Designing a nanobody against YbeY

A site that mixes greasy side chains with acidic and polar ones poses a chemical problem: how can a binder cover the former while repaying the latter for the water they lose? Here the site spans helix, strand and loop on endoribonuclease YbeY from Candidatus Uhrbacteria. Every structure and binding outcome below is computed, not measured.

Target sequence: MIVFEVNFGTLKGGQRVPRRRIAAVFGATSRILKLSGRRSVSVAFVNTPAMRQLNEAYHGERGVTDVLAFPSDALSGRDGYLGEIVLHYSRAKQQAQARGVSVRRELDLLLVHGLLHLLGYDHDTDTKRARMFRLQDRILNL

Starting nanobody: QVQLVESGGGLVQPGRSLRLSCAASGYTYGIFYMAWYRQAPGKQRELVASILSNGITNYADSVKGRFTISRDNGKNTVYLQMNSLKPEDTAVYYCNVDLQDYWGQGTQVTVSS

Numbering runs sequentially along each chain, without an antibody scheme. All edits are to the binder, and each mutant is built from and compared with the current lead, initially the starting nanobody.

1. What is the expected affinity change for the Y33->N, D98->N mutant? A large decrease. In the current lead, Y33 in CDR1 hydrogen-bonds to target Q53 and rests against target L54, while D98 in CDR3 only grazes target V46. The mutant cannot be placed reliably on the target. Asparagine may lack the reach and surface for tyrosine's two jobs, though the loss of charge at 98 could also matter.

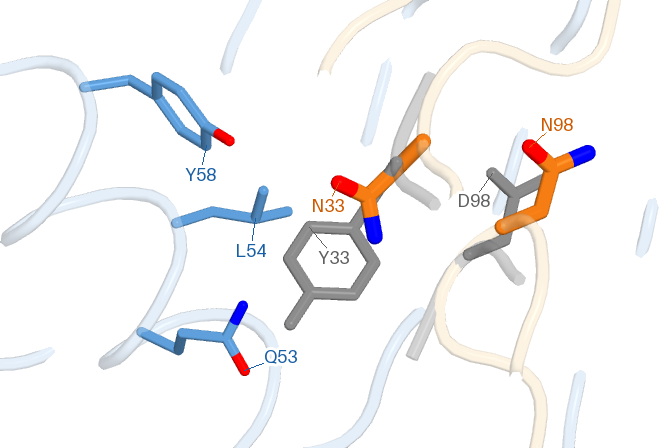
Y33->N and D98->N near target Q53, L54 and Y58, with old side chains gray, new ones orange and target residues blue. In every panel, a dashed line is a polar contact in that particular model; only those that persist from model to model count as bonds in the text.

2. How do Y27->F and G30->N change affinity for the target? They probably lower it. In CDR1, residue 27 loses its faint contact with target E5 and N7, and the backbone hydrogen bonding of residue 30 moves from target S42 and Y81 to E5. Binder T28 loses its own bond to E5. New bonds form in CDR2 but apparently do not offset the disturbance to CDR1.

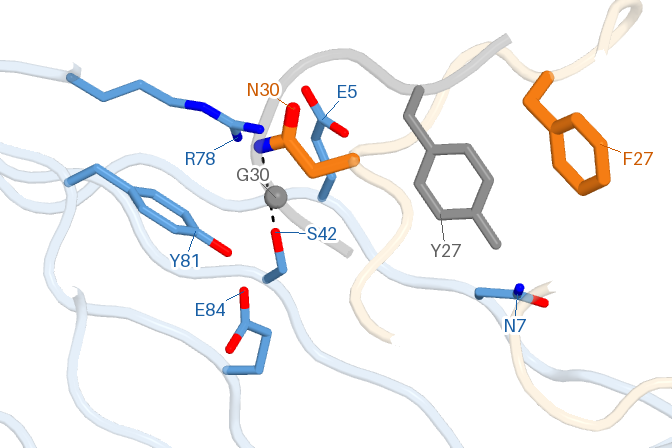
G30->N and Y27->F with target E5, N7, S42 and Y81.

3. Do F32->W and N54->S give better affinity than the current lead has? Yes, much better predicted affinity. In CDR1, W32 keeps phenylalanine's contacts with target A44, L54, F70, E84 and V86, though not V46. In CDR2, N54 only brushed target Y58, whereas S54 sits against target S72. The binder repositions, and its S50 and S53 gain hydrogen bonds to target Y58 and S72. The larger ring may fill the mostly nonpolar patch better, but neither edit is tested alone. Both are carried forward.

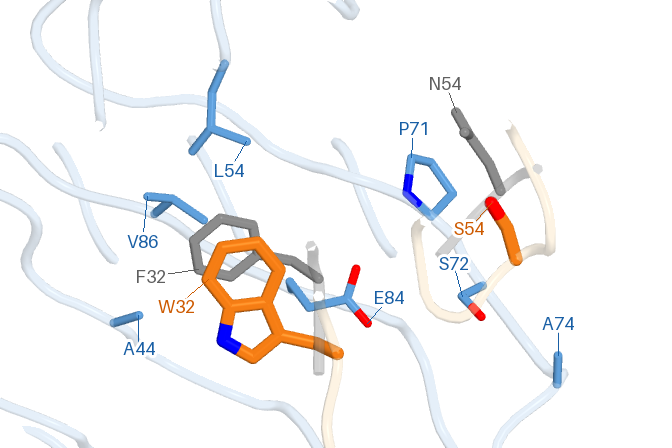
F32->W and N54->S with target A44, L54, S72, E84 and V86.

4. What do Y29->F and S53->G do to complex formation? They are predicted to leave it about unaffected. Without its hydroxyl, the CDR1 ring at 29 loosens its contact with target E5. In CDR2, glycine gives up serine's hydrogen bonds to target S72 and E84 but binds E84 through its backbone. Binder S54 also bonds to E84, plausibly compensating. The current lead stays.

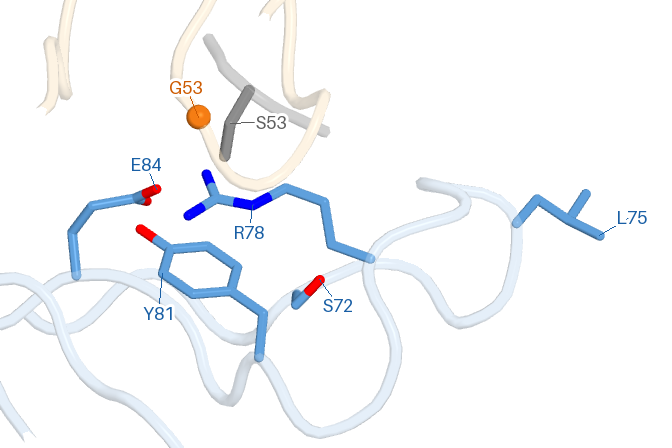
S53->G with target S72, L75 and E84.

5. Where does the S54->T, Q100->Y mutant land relative to the current lead? Far below it in predicted affinity. T54 keeps target S72 and adds Y81, while Y100 in CDR3 turns a marginal contact into a hydrogen bond with target N7 and contact with G9. However, the binder shifts, and its S53 loses target S72 and L75. Added bulk at either position may force a poorer overall fit.

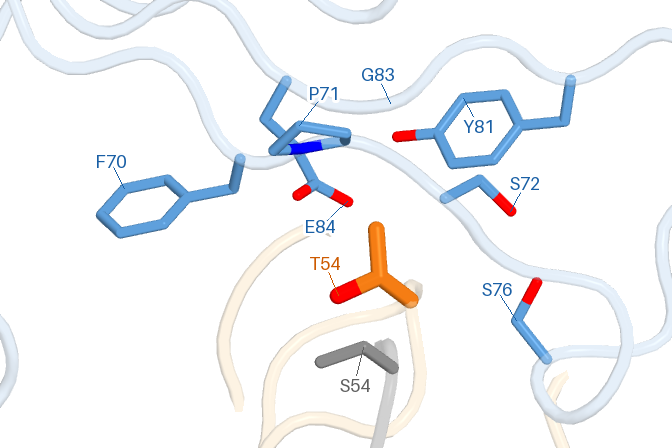
S54->T with target S72, Y81 and E84.

6. What affinity change is expected from Y29->P and L52->W? A large decrease. In the current lead, Y29 lies against target E5, and L52 in CDR2 nestles against target Y58 and F70. No trustworthy complex emerges for the mutant. Proline could distort CDR1, or tryptophan could overfill a space that suits leucine.

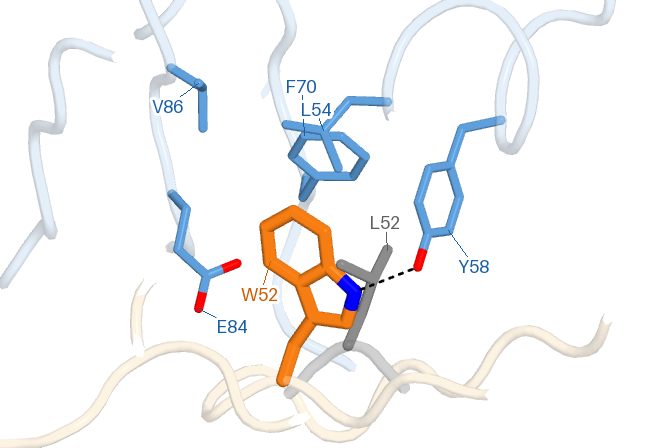
L52->W with target L54, Y58 and F70.

7. How do G30->F and S54->F change affinity? They probably lower it sharply. G30 hardly met the target, whereas F30 reaches target E5, N7 and S42. F54 leaves target S72 for S40, V41, S42, Y81 and G83. The binder moves, its W32 loses target E84 and V86, and its Y33 loses the bond to target Q53. The new rings seem to win peripheral contacts at the expense of central ones.

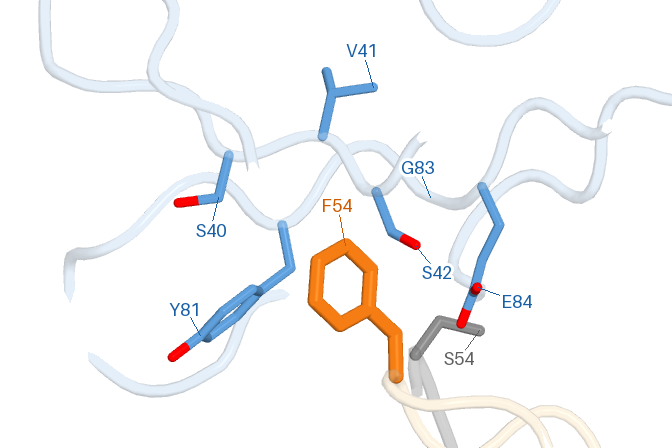
S54->F with target S40, V41, S42 and Y81, with the old binder laid onto the new pose.

8. Do Y29->L and S54->D improve on the current lead's affinity? No, predicted affinity is much poorer. The edits replace the ring beside target E5 and the serine beside target S72, and the resulting binding mode is too uncertain to read. Aspartate would bring negative charge near target E84, a plausible penalty, but the lost ring may contribute too.

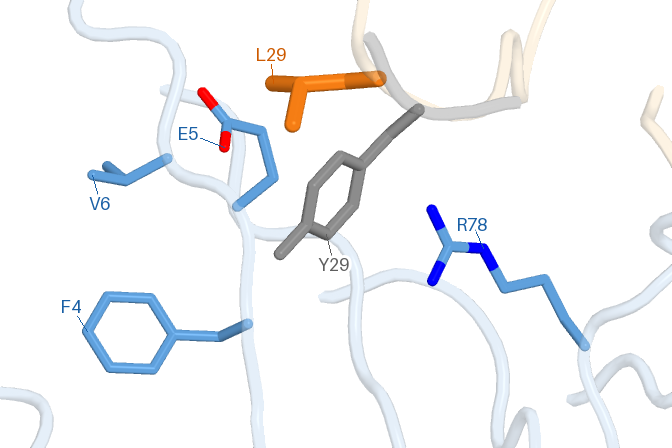
Y29->L near target F4, E5 and V6, with the mutant laid onto the earlier design's pose.

9. What outcome do N58->L and Q100->N have for complex formation? It is predicted to be disfavoured. Leucine in CDR2 touches target A57 and Y58 just as asparagine did, and residue 100 loses its already slight contact. As the binder shifts, its L47 leaves target Q53 and its S50 loses a backbone bond to target Y58. Greater hydrophobicity at binder position 58 does not appear to be enough.

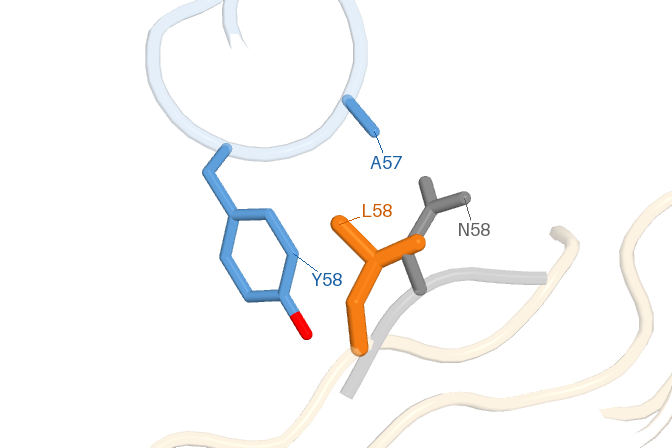
N58->L with target A57 and Y58.

10. Where do L52->M and S53->I place the binder relative to the current lead? Far below it, by prediction. M52 retains target Y58 and F70 and adds E84. I53 trades serine's hydrogen bonds for contact with target Y81 and a backbone bond to E84. The binder moves, and its S50 loses a backbone bond to target Y58. Flexible methionine or beta-branched isoleucine may seat CDR2 less well.

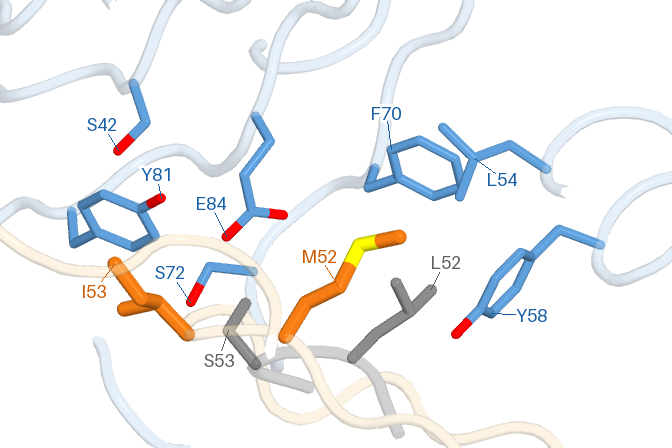
S53->I and L52->M with target Y58, F70, Y81 and E84.

11. What is the expected affinity change for S50->N with S54->D? A large decrease. N50 in CDR2 still hydrogen-bonds to target Y58 and adds Q53, though serine's backbone bond is gone. D54 only skims target P71, S72 and A74, where serine sat against S72. Both mutants carrying this aspartate fare badly, which is consistent with repulsion from target E84 without proving it.

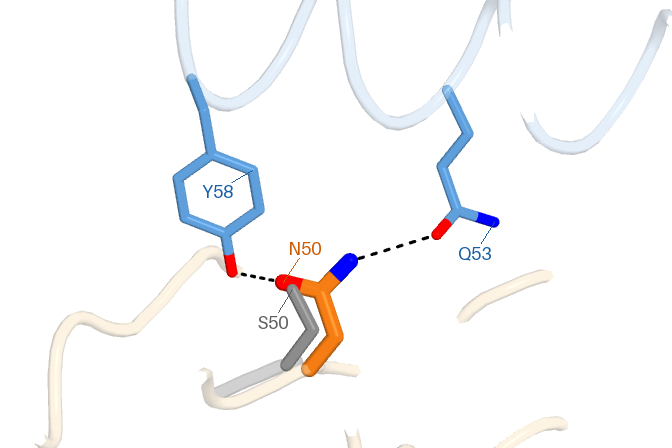
S50->N with target Q53 and Y58.

12. How do N58->M and Q100->S change affinity? They probably lower it. Methionine keeps asparagine's neighbours, target A57 and Y58, while S100 makes no lasting contact. The binder shifts, and its S53 exchanges side-chain bonds to target S72 and E84 for a backbone bond to E84. As with leucine, an aliphatic chain at binder position 58 finds no new partner.

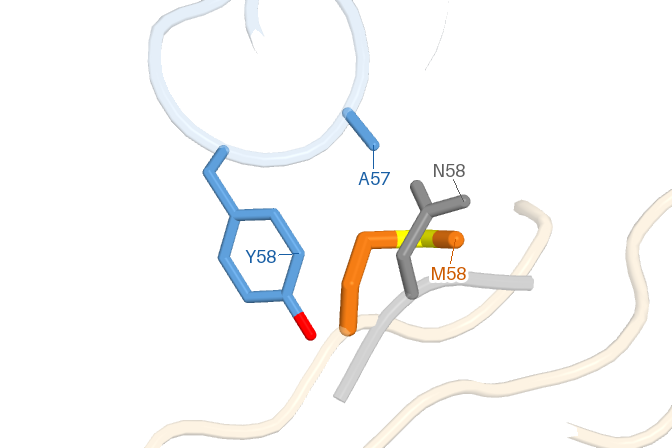
N58->M with target A57 and Y58.

13. Do I51->V and S53->P give better affinity than the current lead has? No, it is predicted to be much poorer. Residue 51 in CDR2 remains at the fringe of target Y58. P53 touches target Y81 and E84 but makes none of serine's hydrogen bonds. Proline has neither a hydroxyl nor a backbone NH, so it may cover the E84 carboxylate without satisfying it.

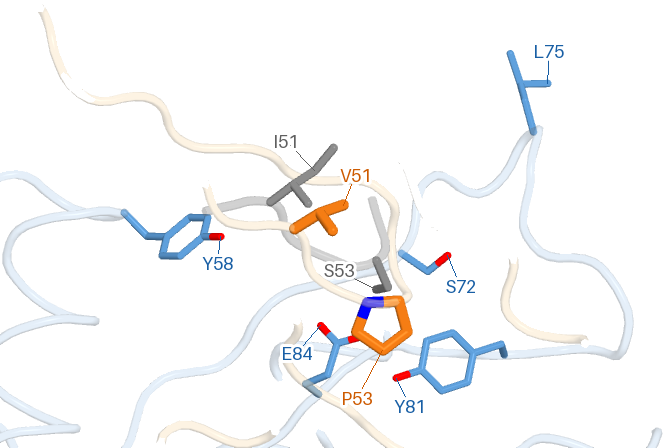
S53->P and I51->V with target Y58, Y81 and E84.

14. What do S53->L and N58->Y do to complex formation? It is predicted to be favoured. L53 exchanges serine's hydrogen bonds for contact with target Y81 and a backbone bond to E84. The new tyrosine keeps target A57 and Y58, presumably offering them a broader face. The binder resettles, with its W32 reaching target V46 and its S54 bonding to E84. Isoleucine at 53 made similar contacts in a much poorer mutant, so contacts alone do not explain the gain. Both edits are carried forward, with the credit undivided.

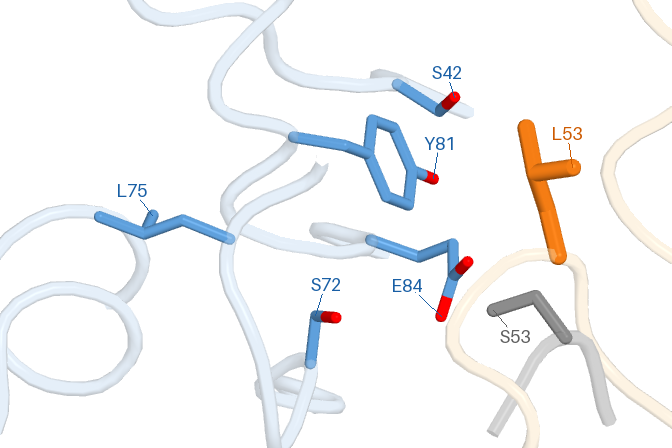
S53->L with target S72, Y81 and E84.

15. Where does the S50->G, S54->H mutant land relative to the current lead? Far below it in modelled affinity. Glycine loses serine's hydrogen bonds to target Y58. H54 adds target F70 and P71 and keeps a side-chain bond to E84, but binder residues 53 and 54 both lose their backbone bonds to that glutamate. Binder Y33 also loses its bond to target Q53. The larger ring seems a poor exchange for this polar network.

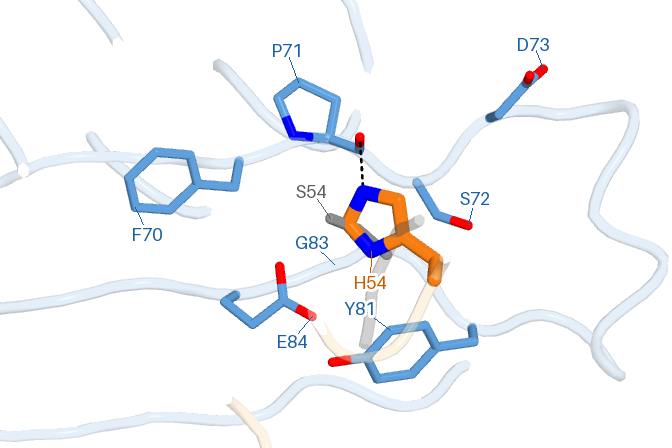
S54->H with target F70, P71, S72 and E84.

16. What affinity change is expected from L99->Y and Q100->N? None to speak of. In CDR3, Y99 preserves leucine's contacts with target A50 and L54 and adds a hydrogen bond to Q53, while residue 100 drifts from target N7. The new bond may merely repay the cost of displacing water, or the edits may cancel. The current lead stays.

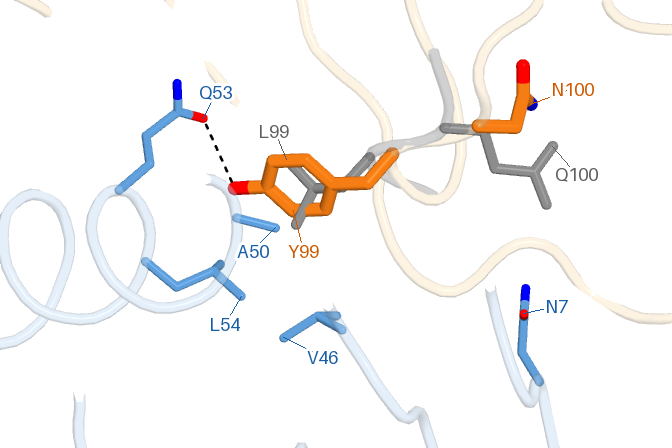
L99->Y and Q100->N with target N7, A50, Q53 and L54.

The best design overall is mutant 14, which carries F32->W, S53->L, N54->S and N58->Y. It is predicted to bind far better than the starting nanobody, with a confidently modelled interface.

Final sequence: QVQLVESGGGLVQPGRSLRLSCAASGYTYGIWYMAWYRQAPGKQRELVASILLSGITYYADSVKGRFTISRDNGKNTVYLQMNSLKPEDTAVYYCNVDLQDYWGQGTQVTVSS

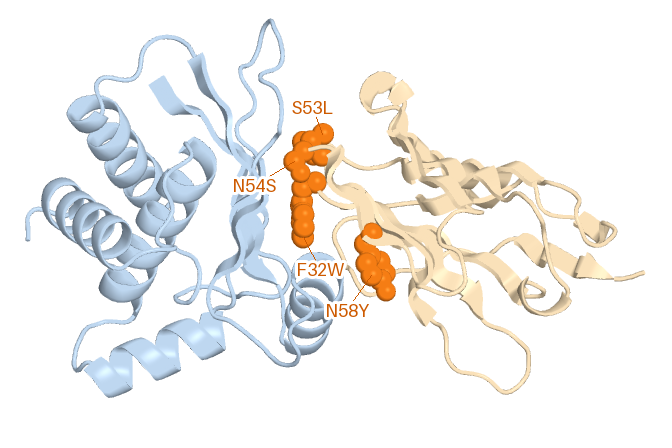
The final complex, with the target pale blue, the binder pale orange and side chains that differ from the start as orange spheres.

What does this target want from a binder? The predictions favour a large aromatic at binder position 32, against target A44, V46, L54 and V86. Around the target's helix, they favour binder Y33 and Y37 bonding to Q53, and leucine or tyrosine at 99 covering A50 and L54. Target Y58 is best served by binder S50 for hydrogen bonds, L52 and I56 for nonpolar contact, and tyrosine at 58. Target E84 appears to want hydrogen-bond donors, supplied by the backbone of binder L53 and by a small serine at 54. At the edge, the better designs keep an aromatic at 29 and glycine at 30 beside target E5.

The predictions discourage a larger or acidic residue at binder position 54, proline at 29 or 53, and replacing Y33, S50 or L52. Because every edit comes paired with another, these preferences are inferences. Throughout, new contacts seem worthwhile only when the central packing and hydrogen bonds survive.